The target is a putative ribosomally synthesized peptide with a nif11-like leader, from Prolixibacteraceae.

Target sequence: MAINDAMKFIRESQKDYELRKQVNQCTPDDLFEKLKALGYEFDQSEFEESINMMHVKCQFEEQANQLMQTDMWFKMLLS

Starting antibody Fv, its heavy chain (HC) and light chain (LC) each numbered sequentially: VH: QVQLQESGPGLVAPSQSLSITCTVSGFKFDTRRVNWVRQPPGKGLEWLGMIKKEGNTNYNSALKSRLSISKDNSKSQVFLKMNSLHTDDTARYYCARVTPRGWYYWGQGTTVTVSS VL: DIVLTQSPASLSASVGETVTITCRASGNEIGIAAWYQQKQGKSPQLLVYYFNLRSDGVPSRFSGSGSGTQYSLKINSLQPDDFGSYYCQHNDKNMVTFGGGTKLEIK

A model of the two together, with the target as the first chain:
């Protein structure tokens, strides 16, 4: 649930334009409630841990770049 | 509807200081991230700096020594101060509010002319 | 600091053509791309954010792409209303940079 949901969200948001669009419509106050409704239950610390775990496992520069861009995007949603 | 409006001095002499106020209205009170951008006549956009919700600032490194950004949350206002003006600082100055959808909300801009 | 090299600086094209504007960020900083349109005498207007998400009301003939340090804006089937200036933006949580701009003139 926690970490696994965050990792799933990270992977799916990289591939799914409509998912990113829906998430971008959130305010910081309703972001995690919306994510839960979409099937992703995690908090900010679990997201950050998931980014770190996935970054360590990257084998290609392009994978690492996409992951860091996803991380930046999510952090901007919260600000 | 969210609105931003810049208010500035219009004409300023070289070596003096510039002060511009950005007033945010028409939305839930929110002075989170606000960016300042300028555009010299006929030229491109140049980012000046930002102030975050918590009050932390970041500046364009080339201009950092002359810039100061602050805010007053009770008035929904963000302030830009630039010292030691010269004629190259003549530009239209904008404030823009950051949202999750990018910088959707911009002010109309205010023109500042630096001339003797 | 990031330099954002936008090309071409100017472009002339006919109604109905397809054009592509590109930006490249210097260095290794990974950030988020956005694209703005500016009509003469107006404030910039957001077209595309987070590389390829269109802002509300932007026609689907505008499309963004790219990742890492290289970004593109493609405009299919140019319309007369598309002339103006276009700017790319590289954005991270601490620093923002604009490209030098592209003036798009419709023949």
């Amino acid at each position: 649930m926690a970490i696994n949901d965050a990792m799933k969200f990270i992977r799916e948001s990289q591939k799914d334009y409509e998912l990113r669009k829906q998430v971008n419509q959130c305010t910081p106050d309703d972001l995690f409630e919306k994510l839960k409704a979409l099937g992703y239950e995690f908090d900010q610390s679990e997201f950050e841990e998931s980014i770190n775990m996935m970054h360590v496992k990257c084998q290609f520069e392009e994978q690492a770049n996409q992951l860091m861009q996803t991380d930046m995007w999510f952090k901007m949603l919260l600000s | 509807q969210v609105q931003l409006q810049e208010s500035g001095p219009g004409l300023v002499a070289p070596s003096q200081s510039l002060s511009i106020t950005c007033t945010v209205s028409g939305f839930k009170f929110d002075t989170r991230r606000v960016n300042w951008v300028r555009q010299p006549p006929g030229k491109g956009l140049e980012w000046l700096g930002m102030i975050k919700k918590e009050g932390n600032t970041n500046y364009n490194s080339a201009l950092k020594s002359r810039l100061s950004i602050s805010k007053d949350n009770s008035k929904s206002q963000v302030f830009l101060k630039m010292n030691s003006l010269h004629t190259d600082d003549t530009a239209r100055y904008y404030c823009a509010r950051v949202t999750p959808r990018g910088w959707y909300y911009w002010g109309q801009g205010t023109t500042v002319t630096v001339s003797s | 600091d990031i330099v954002l090299t936008q090309s071409p600086a100017s472009l002339s094209a006919s109604v109905g053509e397809t054009v592509t504007i590109t930006c490249r960020a210097s260095g290794n900083e990974i950030g988020i791309a956005a694209w703005y349109q500016q009509k003469q005498g107006k404030s910039p207007q957001l077209l595309v954010y987070y590389f390829n998400l269109r802002s509300d009301g932007v026609p689907s003939r505008f499309s963004g792409s790219g990742s890492g340090t290289q970004y593109s804006l493609k405009i299919n089937s140019l319309q007369p209303d598309d002339f103006g200036s276009y700017y790319c933006q590289h954005n991270d949580k601490n620093m923002v940079t604009f490209g030098g701009g592209t003036k798009l003139e419709i023949k």

All structures and outcomes described here were predicted by a model, and none was measured in an experiment.

In round 1, the LC N52H/D92E variant showed impaired predicted binding relative to the starting design. It put an imidazole in place of an amide in CDR-L2 and lengthened an acidic side chain in CDR-L3. Neither design could be placed reliably on the target, so no contacts explained the decline.

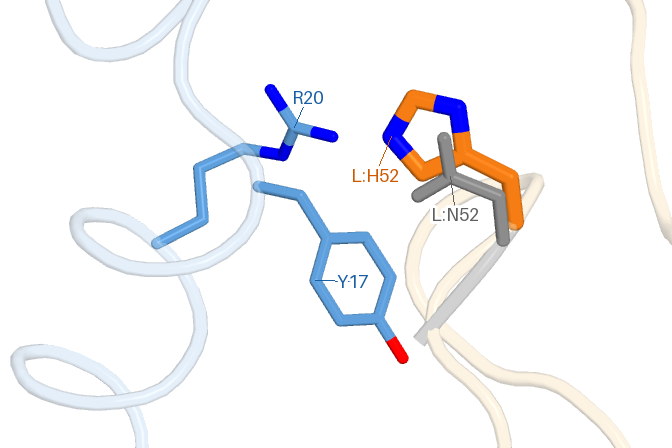
LC N52H near target Y17 and R20, with the old side chain in gray, the new one in orange and target residues in blue. The close-ups each come from a single predicted structure, whose polar contacts are dashed; the text follows the consensus of the predictions, so the two can differ.

In round 2, the HC R32K/LC N52R variant was predicted to perform worse than the running best, still the starting design. It kept a positive charge in CDR-H1 and added one to CDR-L2. The binding mode remained uncertain, and the cause of the loss was unclear.

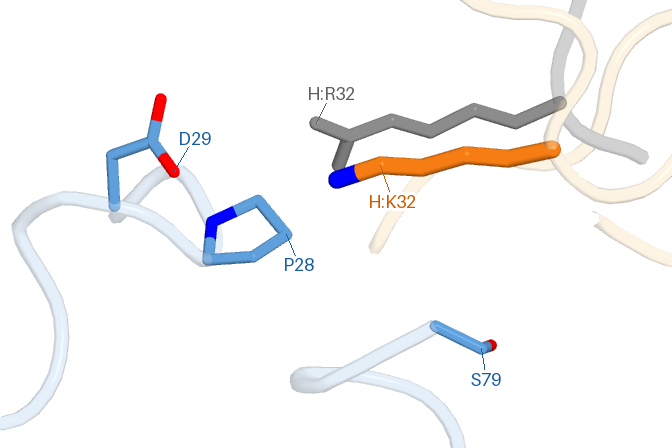
HC R32K with target P28, D29 and S79.

In round 3, LC Y50E/N52S likely tied with the running best on predicted binding. Trading an aromatic ring for a carboxylate and shortening a nearby amide to serine changed CDR-L2 considerably, yet still produced no well-defined complex. The starting design was retained.

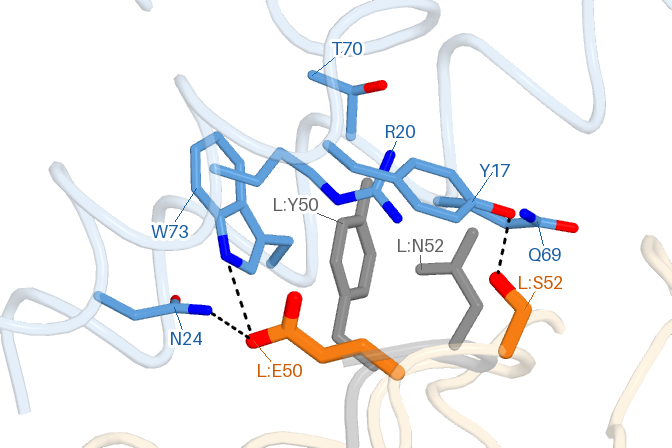
LC Y50E/N52S with target Y17, R20, N24, Q69, T70 and W73.

When the binder took on HC R32L/G102N in round 4, the predicted result was an improvement in binding. A well-defined complex appeared, although HC L32 made no lasting target contact and HC N102, in CDR-H3, only grazed target N24. Removing a charge or replacing a flexible glycine may have helped indirectly, but the two effects could not be separated. This variant became the running best.

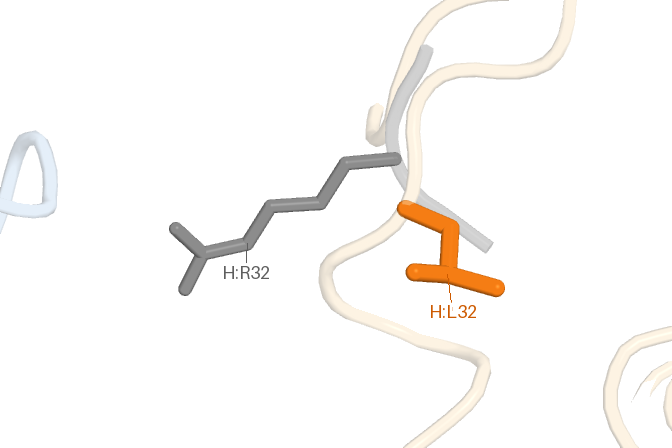
HC R32L, with the earlier binder laid onto the variant's pose and no target residue near enough to draw.

In round 5, LC L53F/R54L, placed in the running best, shifted predicted binding sharply for the worse. Both positions lay in CDR-L2. LC L53 had rested against Y17, R20, K21 and N24 along a target helix, while the backbone of LC R54 hydrogen-bonded to target Y17. The variant had no dependable pose. A rigid ring may have fitted that surface less well than leucine, though the loss of arginine could also have mattered.

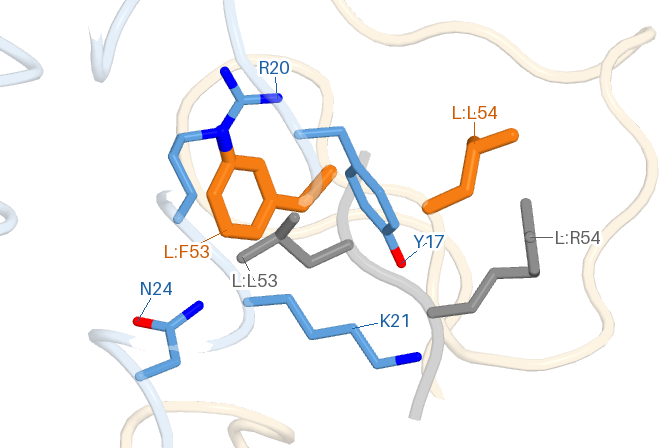
LC L53F/R54L with target Y17, R20, K21 and N24.

In round 6, the LC Y50M/R54W variant was severely impaired in predicted binding. LC Y50 had lain against target R20 and W73, bridging two helices, and the complex became uncertain after the change. Because LC R54 bonded to target Y17 through its backbone, any role for its side chain was probably indirect, perhaps in shaping the loop.

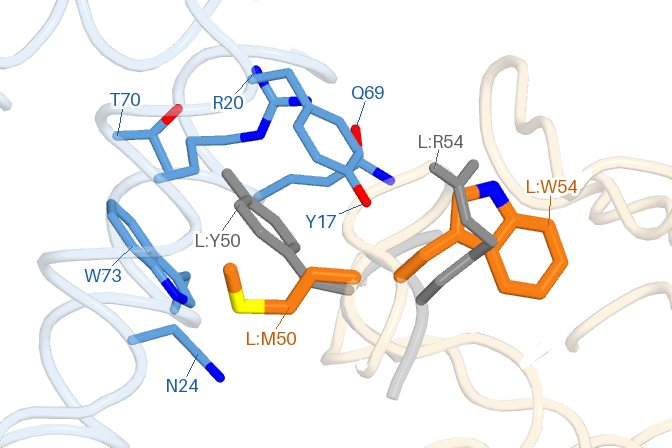
LC Y50M/R54W laid onto the earlier design's pose, with target Y17, R20, N24, Q69, T70 and W73.

In round 7, the LC N52I/R54L variant was expected to perform far worse than the running best. The amide of LC N52 had hydrogen-bonded to target R20, which an isoleucine side chain could not do, and the model no longer settled on a pose. Since LC R54 was also replaced, the lost bond was only one possible cause.

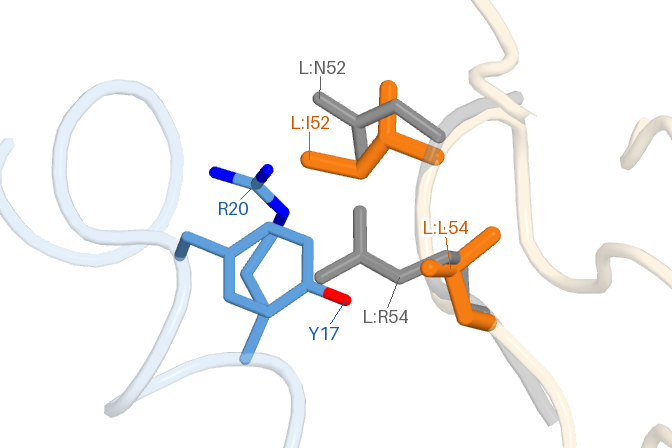
LC N52I/R54L laid onto the earlier design's pose, with target Y17 and R20.

In round 8, LC G31Q/F51Y likely lost heavily to the running best on predicted binding. LC G31, in CDR-L1, had brushed target Q69 and M72, while LC F51 leaned on target Q69. Both mutations added bulk beside the same helix, and no reliable complex remained, suggesting that space there was limited.

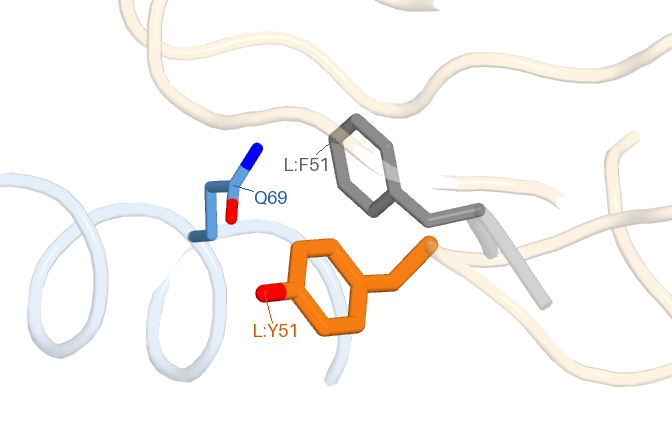
LC F51Y with target Q69.

With LC Y50N/L53F in round 9, the predicted result was a loss of binding. Asparagine offered much less surface than tyrosine for contact with target R20 and W73, and phenylalanine again displaced the leucine lying along target Y17, R20, K21 and N24. Either could have accounted for the variant's ill-defined pose.

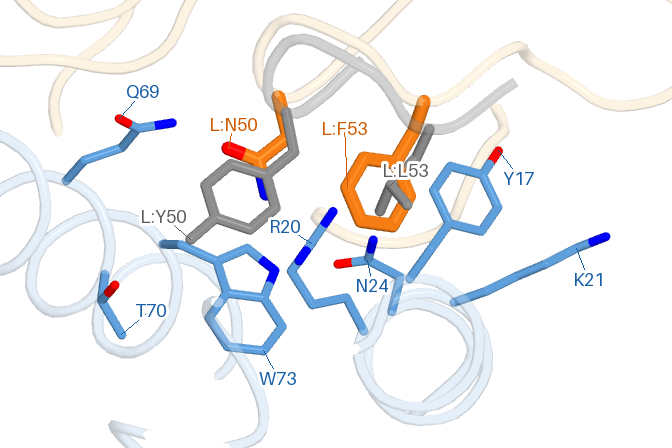
LC Y50N/L53F with target Y17, R20, K21, N24, Q69, T70 and W73.

In round 10, HC N102Q/LC L53Y moved predicted binding in a strongly unfavorable direction, leaving no credible pose. HC N102 had made only glancing contact with target N24, and glutamine preserved its amide. LC L53 had been far more closely engaged with that helix, making the bulky tyrosine the likelier, though unproven, cause.

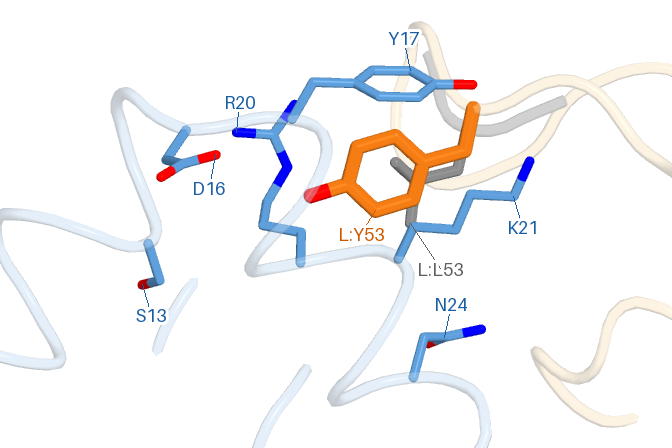
LC L53Y laid onto the earlier design's pose, with target S13, D16, Y17, R20, K21 and N24.

In round 11, the HC K53R/LC F51Q variant showed improved predicted binding. In CDR-H2, HC K53 had made no stable contact, whereas arginine just reached target P28 and D29. LC Q51 hydrogen-bonded to target Q69, where phenylalanine had merely packed. Target Q69 also gained a bond to the backbone of LC G31 and contacts with LC I32 and Y50. A slimmer, polar side chain may have let the loops close around it, although neither mutation was tested alone. Both were carried forward.

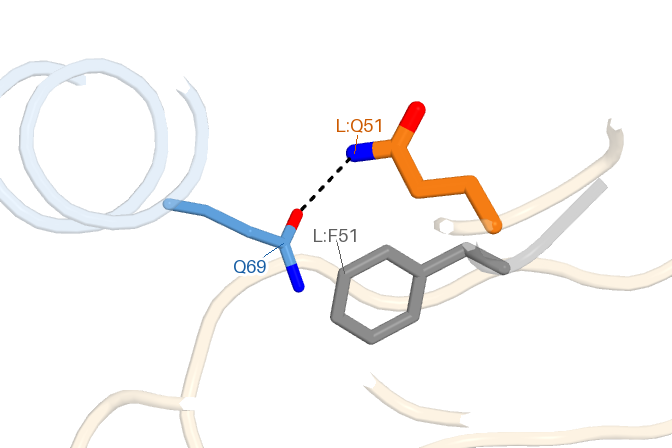
LC F51Q with target Q69.

In round 12, the HC W103S/LC N91Y variant was predicted to perform less well than the running best. HC position 103 made no steady target contact with either side chain, and LC position 91, in CDR-L3, touched target M76 with both. The losses lay elsewhere: LC I32 left target Q69, LC Y50 lost a hydrogen bond to target T70, and LC L53 left target K21. Changing bulk in these loops may have shifted the whole interface.

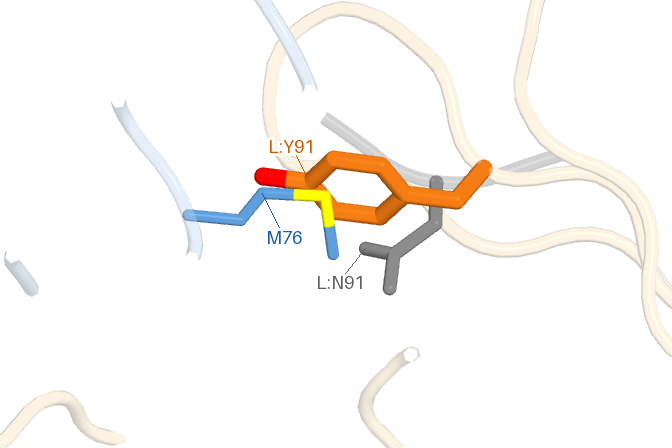
LC N91Y with target M76.

In round 13, LC L53S/R54V likely lost to the running best by a wide margin in predicted binding, and its placement became uncertain. Serine was probably too small and polar to replace leucine against target Y17, R20, K21 and N24. The mutation at LC R54, whose backbone had bonded to target Y17, again complicated the interpretation.

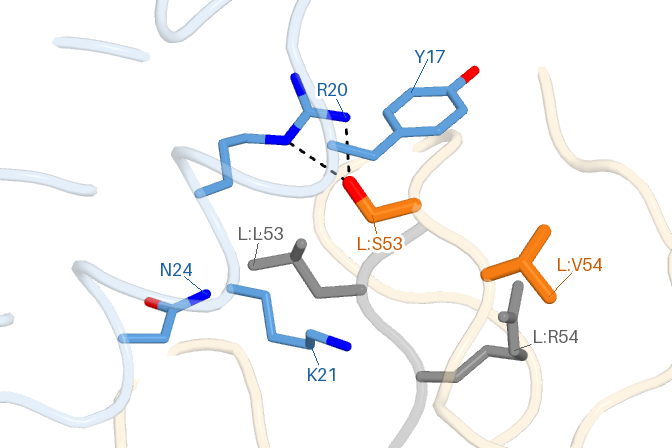
LC L53S/R54V with target Y17, R20, K21 and N24.

When the binder took on HC R33N/LC L53V in round 14, the expected result was weaker binding. The complex stayed well defined, but in CDR-H1 the hydrogen bond from HC R33 to the target's terminal S79 gave way to a faint contact. LC V53 kept target R20 and K21 while losing Y17 and N24, suggesting that valine had suitable chemistry but too little reach.

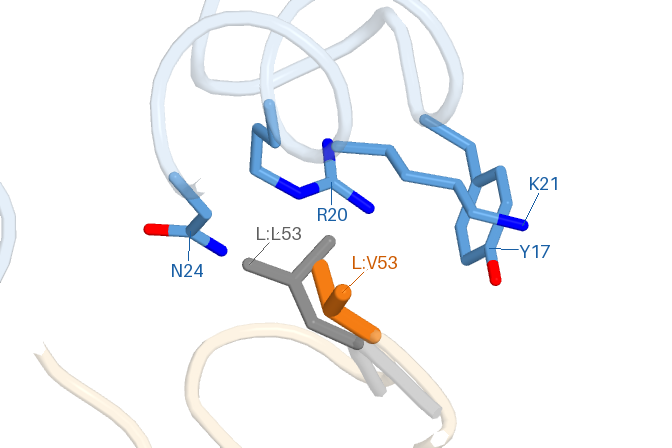
LC L53V with target Y17, R20, K21 and N24.

In round 15, HC R53F/LC I32S shifted predicted binding steeply downward, with no trustworthy pose remaining. HC R53 had only skimmed target P28 and D29, whereas LC I32 had nestled against target Q69, M72 and W73. Stripping a nonpolar side chain from that largely hydrophobic patch was plausibly the more costly change.

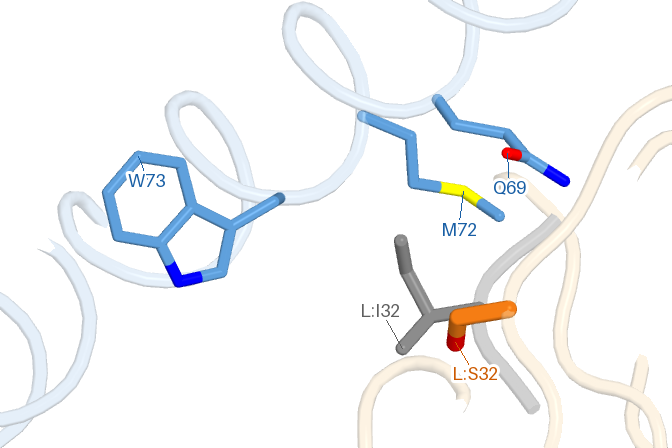
LC I32S with target Q69, M72 and W73.

In round 16, the HC R33E/LC Y50L variant was improved in predicted binding. HC E33 gave up the bond to target S79. LC L50 lost tyrosine's contact with target Q69 and its bond to T70, but kept W73, reached N24 and bonded to R20 through its backbone.

The surroundings also rearranged. LC Q51 packed against target Q69, framework residue LC Y71 bonded to it, and LC N52 bonded to target Y17. Meanwhile, LC I32 left target Q69, and LC Y49 and L53 left target N24. Compact leucine may have seated better between the helices, but the charge reversal on the HC could also have contributed. The pair entered the running best.

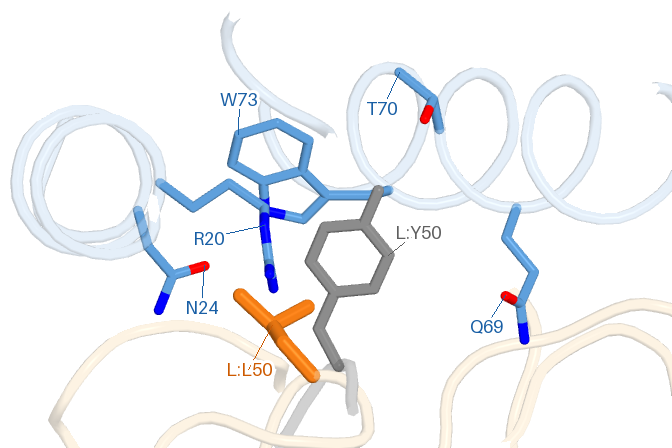
LC Y50L with target R20, N24, Q69, T70 and W73.

In round 17, the LC I32F/L53Y variant was predicted to perform much worse than the running best. LC I32 had rested on target W73 and M76, and LC L53 on target Y17, R20 and K21. With aromatic rings at both positions, the model found no convincing complex, suggesting that shape mattered as well as hydrophobicity.

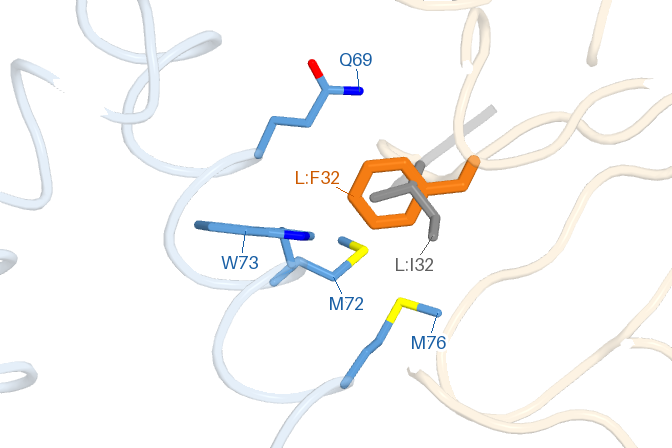
LC I32F with target Q69, M72, W73 and M76.

In round 18, HC P100V/LC L53Y likely lost badly to the running best on predicted binding, and its pose was unresolved. HC P100, in CDR-H3, had contacted target M76 and bonded to target N24 through its backbone. Valine may have loosened that loop, but tyrosine at LC position 53 had accompanied large losses twice before, so the proline's importance remained uncertain.

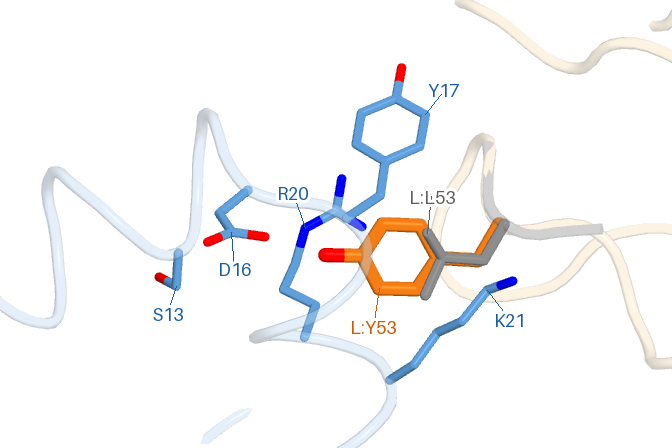
LC L53Y laid onto the earlier design's pose, with target S13, D16, Y17, R20 and K21.

The overall best design came from round 16 and carried HC R32L/R33E/K53R/G102N and LC Y50L/F51Q. Its modelled interface was well defined, and its predicted binding was far better than that of the starting design.

Final sequence: VH: QVQLQESGPGLVAPSQSLSITCTVSGFKFDTLEVNWVRQPPGKGLEWLGMIKREGNTNYNSALKSRLSISKDNSKSQVFLKMNSLHTDDTARYYCARVTPRNWYYWGQGTTVTVSS VL: DIVLTQSPASLSASVGETVTITCRASGNEIGIAAWYQQKQGKSPQLLVYLQNLRSDGVPSRFSGSGSGTQYSLKINSLQPDDFGSYYCQHNDKNMVTFGGGTKLEIK

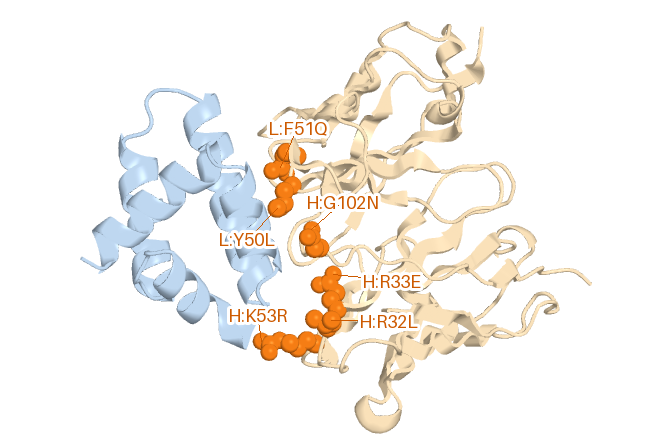
The final complex, with the target in pale blue, the binder in pale orange and side chains that differ from the start as orange spheres.

The predictions favored a binder whose LC loops spanned two target helices with medium-sized aliphatic side chains. These were LC L53 against target Y17, R20 and K21, LC L50 against target N24 and W73, and LC I32 against target W73 and M76. Polar partners completed the fit, with LC N52 bonding to target Y17 and R20, and LC Y71 and the backbone of LC G31 bonding to target Q69. LC Q51 and I30 also lay against target Q69, and LC D92 against target M72. On the HC, the favored arrangement had P100 at target N24 and M76, R101 bonding to the backbone of target C26, and R53 resting on target P28 and S79.

The predictions disfavored aromatic or smaller replacements for LC L53 and I32, hydrophobic replacements for LC R54, and added bulk at LC positions 31 and 51 together. Because every mutation was tested with a partner, these preferences remained inferences, firmest for retaining leucine at LC position 53.